The target is a DUF3455 domain-containing protein from Beijerinckiaceae, or possibly one domain of it. Its site combines strands, notably the stretch from glycine to serine near the C-terminus, with neighbouring loops.

Target sequence: MSSFEPAGAAGDINVKKIYAAMLLSVLSGSAMGQDALAPPAGERKLFEFSADGVQIYVCKPKDVEAHKEQGLAWVFDAPDAVLFDADGKQAGKHAKGPSWTLSDGSSVEAESSAKRPSPKPDSIPWLLLKVKSHQGKGKLDAVNYIRRVDTDGGAEPTDSCDAVHNGETARIPYSATYQFFGQ

Starting 68-residue minibinder: QRLDRAVLYLIRARRRNRRRRRYRPTLIRRRDGRESGVRIQYGGRSEFVSAEDPNFDEKLRDLLRRRR

All structures and changes in binding here come from computation, not measurement. Each trial makes swaps in the template, the best binder so far.

## Trial 1

What do R to K at position 24 and T to V at position 26 do? Predicted binding is weaker, and the variant cannot be placed reliably. In the template's first strand, R24 forms a salt bridge with target D122 and hydrogen-bonds to the target's E156 backbone, while T26 rests against target A170 and I172. Lysine may not reproduce arginine's reach.

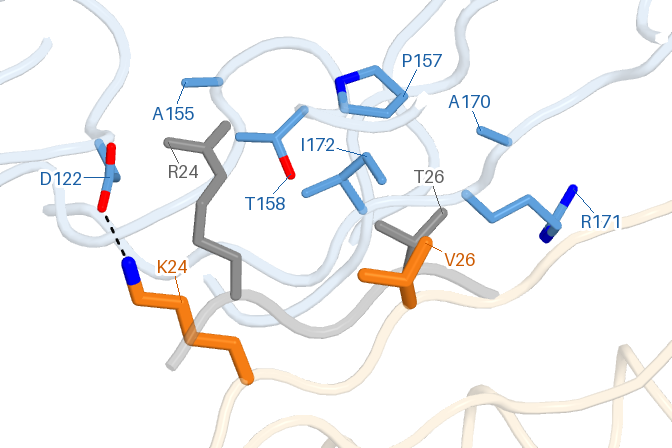
R to K at 24 and T to V at 26 near target D122, A170 and I172, with old side chains gray, new ones orange and target residues blue. These views use one predicted model apiece and draw its polar contacts as dashes; some don't hold up in repeat predictions, and the text doesn't count them.

## Trial 2

What about R to F at position 22, L to G at 27 and R to Q at 31? The predicted effect is negative, with the binding mode unresolved. Template loop residues R22 and R31 bond to target D152 and the N166 backbone, respectively. Binder L27 pairs backbones with target R171, and flexible glycine may loosen that strand.

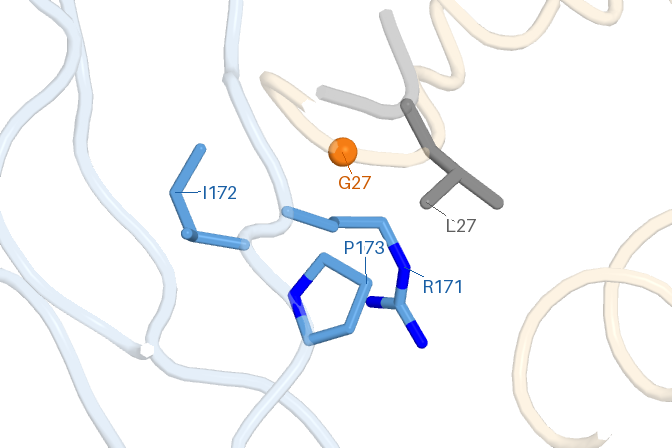
L to G at 27, overlaid on the template pose, with target R171 and P173.

## Trial 3

How do L to R at position 8 and R to H at both 15 and 39 fare? They are predicted to destabilize the complex, and no dependable structure emerges. Binder L8 has no lasting contact, but R15 and R39 form salt bridges with target D52 and D159. Shorter, mostly uncharged histidine probably replaces them poorly.

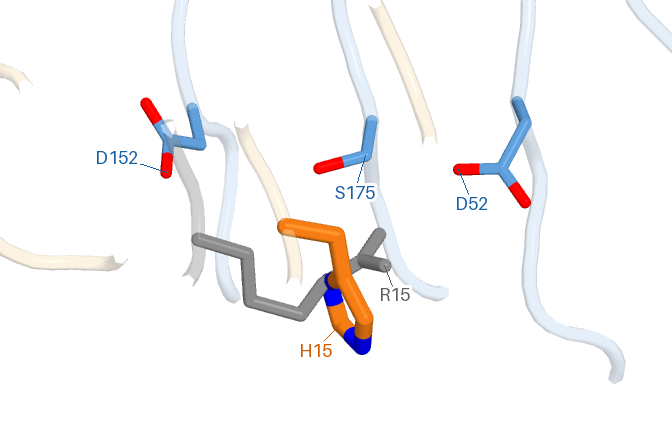
R to H at 15, with target D52, D152 and S175.

## Trial 4

What follows from R to K at position 15, R to H at 22 and L to Y at 27? The set is predicted to be neutral, so the template stays. Binder K15, still positive, keeps the bridge to target D52, and Y27 keeps the backbone pairing with target R171. Binder H22 loses the bridge to target D152, which therefore seems dispensable here.

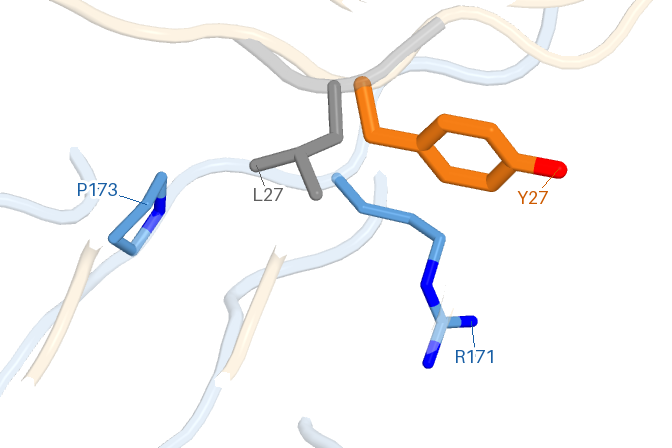
L to Y at 27, with target R171 and P173.

## Trial 5

And L to F at position 10 with L to Y at 27? Predicted binding is about the same. Binder F10, in the first helix, lies against target P173 as leucine does. The pose shifts and Y27 only grazes target R171, but new contacts from binder R14 to target S175 and binder R15 to target F84 may compensate.

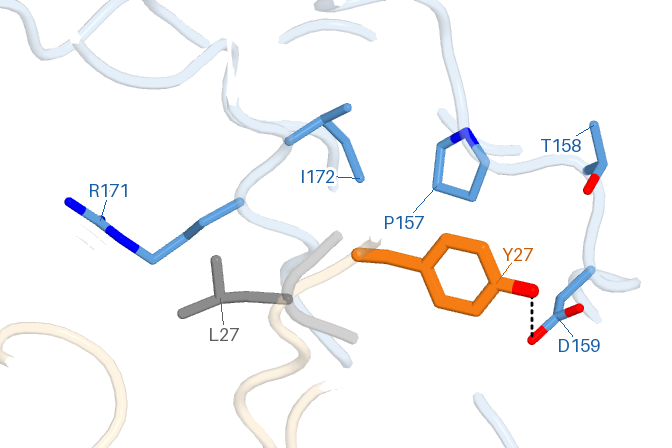
L to Y at 27, with the old binder overlaid on the new pose, near target R171 and I172.

## Trial 6

What comes of R to Y at position 15 and R to Q at 24? This is a poorer predicted binder, of uncertain placement. Both swaps remove a charge that pairs with a target aspartate, D52 or D122, a plausible cause.

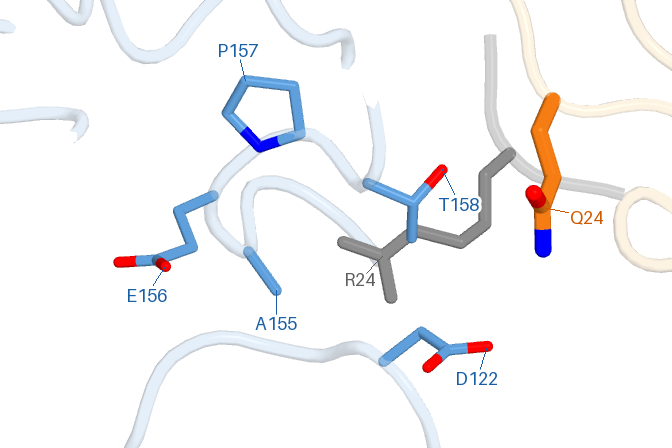
R to Q at 24, with target D122, E156 and T158.

## Trial 7

How about I to R at position 11, R to F at 22 and R to E at 29? The combination is predicted to be deleterious, and its pose is in doubt. Binder I11 nestles against target D52, G53 and P173, where arginine may fit badly. Glutamate at 29 could relieve repulsion from target R171, but any such benefit is hidden.

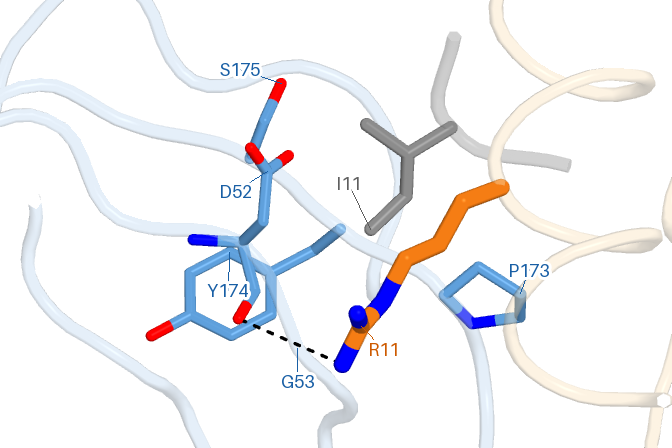
I to R at 11, with target D52, G53 and P173.

## Trial 8

What happens with V to T at position 7, I to T at 28 and R to K at 31? Binding is predicted to be weaker, with no trustworthy arrangement. Binder V7 touches target G53 and V54, while I28 only brushes target E168 and T169. A polar hydroxyl at 7 may suit that nonpolar patch poorly.

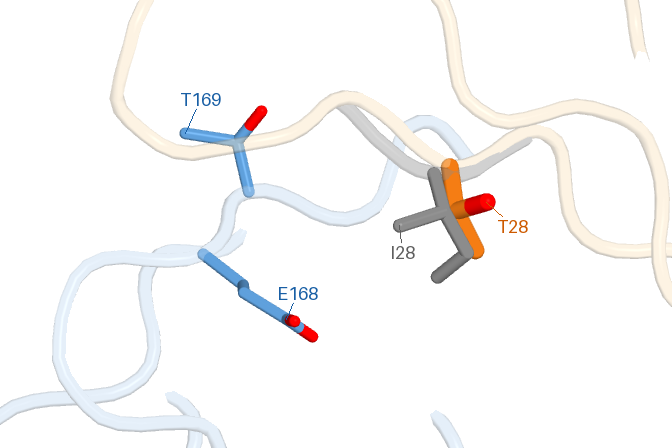
I to T at 28, overlaid on the template pose, with target E168 and T169.

## Trial 9

What do V to F at position 7 and L to R at 27 bring? Their predicted effect is negative, and docking is ambiguous. Phenylalanine may crowd target G53 and V54, while arginine replaces a nonpolar contact with a like charge beside target R171.

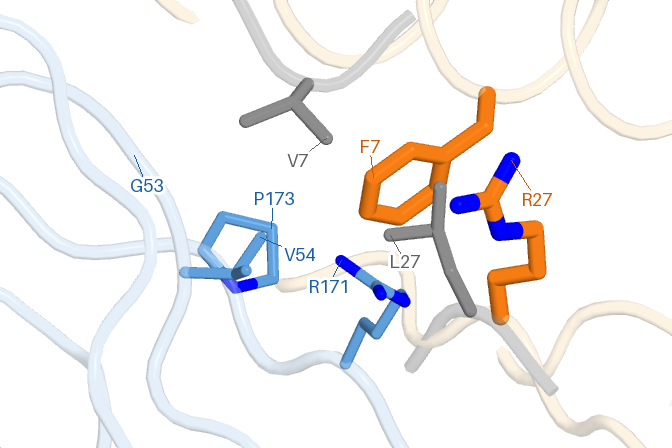
V to F at 7 and L to R at 27, with target G53, V54, R171 and P173.

## Trial 10

What results from P to A at position 25 and I to K at 28? Predicted binding is far stronger, and this becomes the template. Binder A25 keeps proline's contact with target P173 and may suit a strand better. Binder K28 turns a marginal contact into a salt bridge with target D159, and R22 gains a hydrogen bond to target S123. Neither swap can be credited alone.

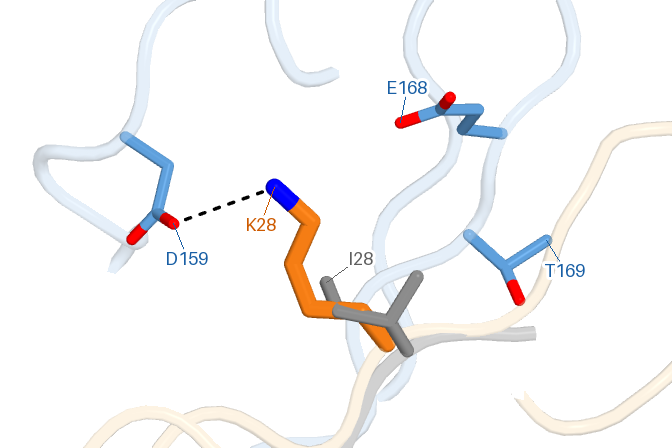
I to K at 28, with target D159, E168 and T169.

## Trial 11

How do R to P at position 31 and Q to Y at 41 compare? The predicted effect is neutral. Binder P31 gives up a hydrogen bond to target N166 but touches target E168. Second-strand Y41 bonds to target D159 rather than T158, while binder K28 loses its bridge to that aspartate, so gains and losses may cancel.

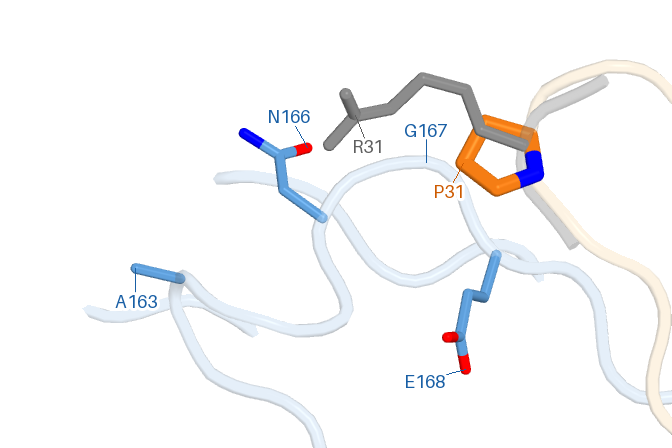
R to P at 31, with target N166, G167 and E168.

## Trial 12

What of V to I at position 7, K to N at 28 and R to K at 39? The variant is a much poorer predicted binder. Binder K39 still bridges to target D159, but uncharged N28 cannot. The pose shifts, with binder I7 leaving target G53 and binder I11 leaving target P173. Lost charge and disturbed helix contacts may both matter.

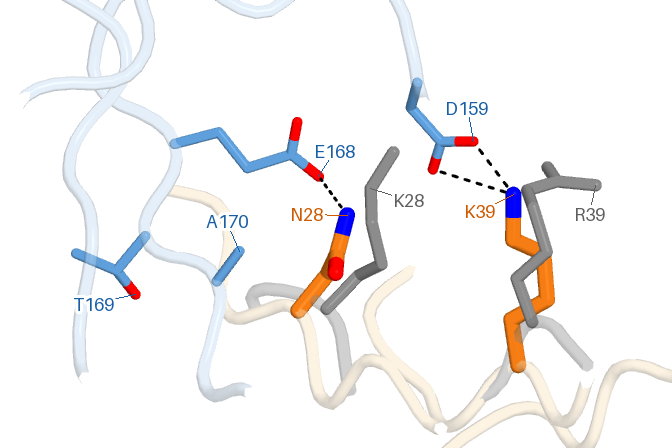
K to N at 28 and R to K at 39, with target D159 and E168.

## Trial 13

Where do T to V at position 26 and R to P at 31 lead? They are predicted to destabilize the complex. Binder V26 keeps target I172 but trades D159 and A170 for P157, and P31 again lacks the bond to target N166. Either loss could contribute.

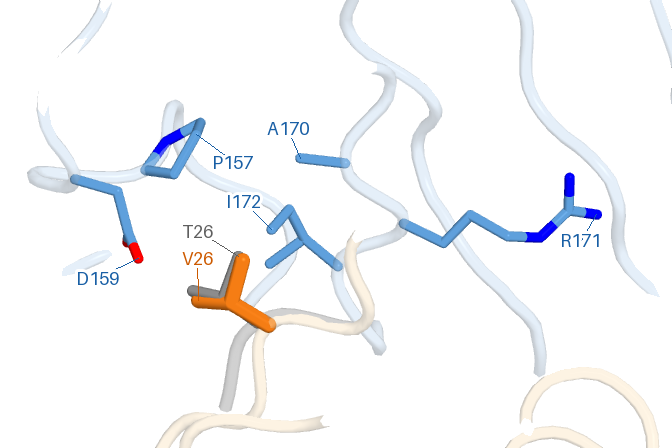
T to V at 26, with target P157, D159, A170 and I172.

## Trial 14

What do V to L at position 7, S to K at 36 and Q to Y at 41 do? Together they are predicted to be beneficial, and all are carried forward. Binder L7 spans target V54 and P173. Binder K36 forms a salt bridge with target E168, where serine has no lasting contact, and Y41 lies against target D159 and hydrogen-bonds to it. These gains apparently outweigh losses that include binder R14's bridge to target D152.

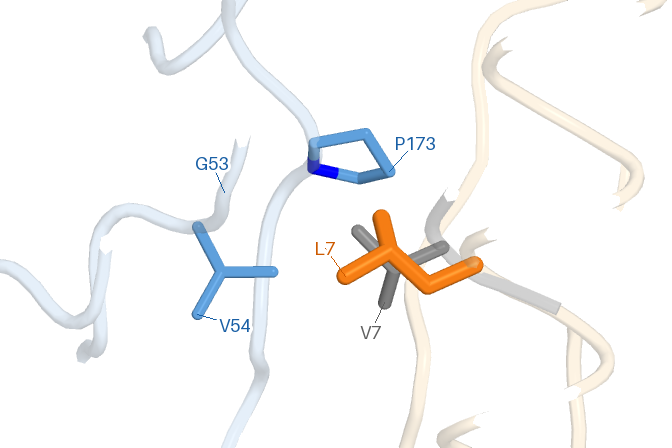
V to L at 7, with target G53, V54 and P173.

## Trial 15

What about R to D at position 19, T to V at 26 and R to P at 31? Predicted binding is essentially unchanged. Neither residue at 19 steadily contacts the target. Binder V26 loses threonine's hydrogen bond to target D159, but now keeps A170 and adds P157, perhaps in compensation. Binder P31 adds contact with target E168.

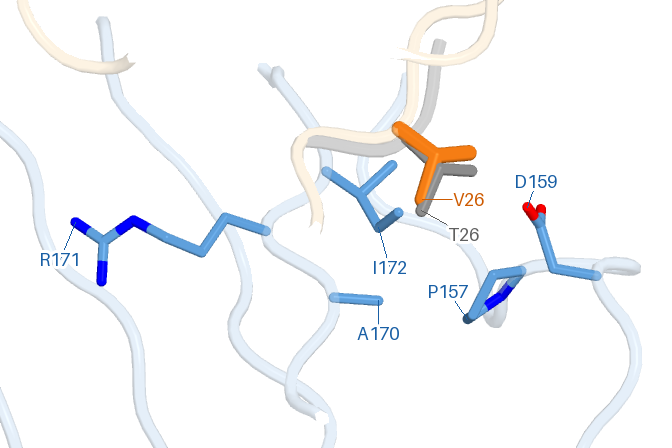
T to V at 26, with target P157, D159 and A170.

## Trial 16

How do L to I at position 7 and Y to W at 41 fare? The predicted effect is strongly negative. Binder W41 preserves tyrosine's contacts with target D159, whereas I7 keeps target V54 but loses P173. Isoleucine's branching near the backbone may fit poorly, as trial 12 also suggests, though it is never tested alone.

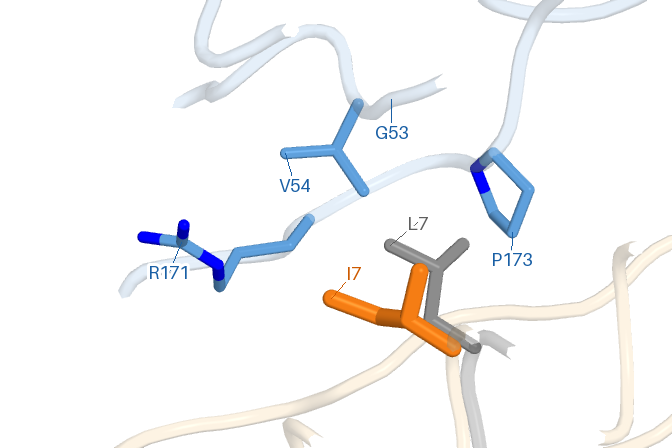
L to I at 7, with target V54 and P173.

## Trial 17

What follows from T to V at position 26 and Y to W at 42? The pair is predicted to be neutral. Position 42 makes no steady target contact, and binder V26 again exchanges the hydrogen bond to target D159 for contact with P157. Binder R14 and R21 replace R22 in bridging to target D152.

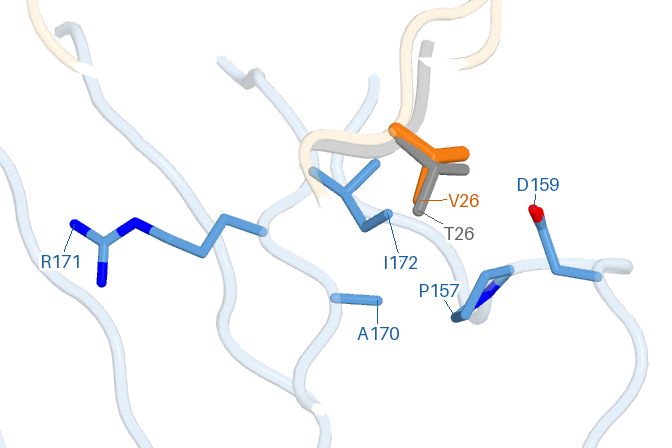
T to V at 26, with target P157, D159 and I172.

## What the target favors

The best design comes from trial 14 and carries L7, A25, K28, K36 and Y41. It is a far better predicted binder than the start, with a confidently modelled interface.

Final sequence: QRLDRALLYLIRARRRNRRRRRYRATLKRRRDGREKGVRIYYGGRSEFVSAEDPNFDEKLRDLLRRRR

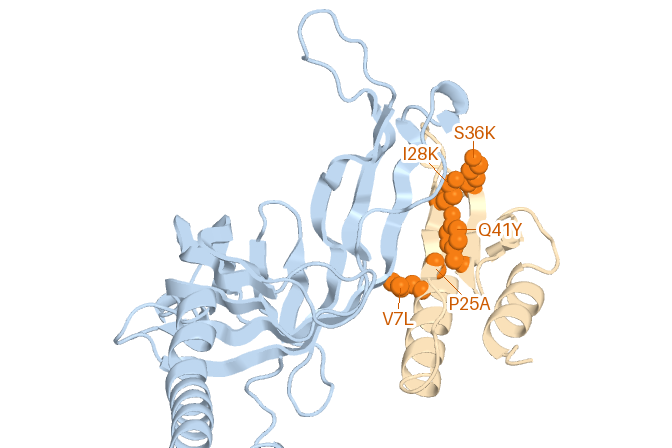
The final complex, with the target pale blue, the binder pale orange and changed side chains as orange spheres.

The predictions favor a binder strand whose positions 27 and 29 pair backbones with target R171 and T169. They favor nonpolar L7, I11 and A25 over the target's V54, D52 and P173, and threonine or valine at 26 against target I172. Positive side chains at 15, 24, 36 and 39 meet target D52, D122, E168 and D159, with Y41 also bonding to the last. Lysine at 28 looks worth keeping, although its salt bridge is not steady in the final model.

The predictions disfavor variants with isoleucine, threonine or phenylalanine at 7, glycine or arginine at 27, or lost charge at 15, 24, 28 or 39. Because swaps always come in groups, these preferences remain inferences.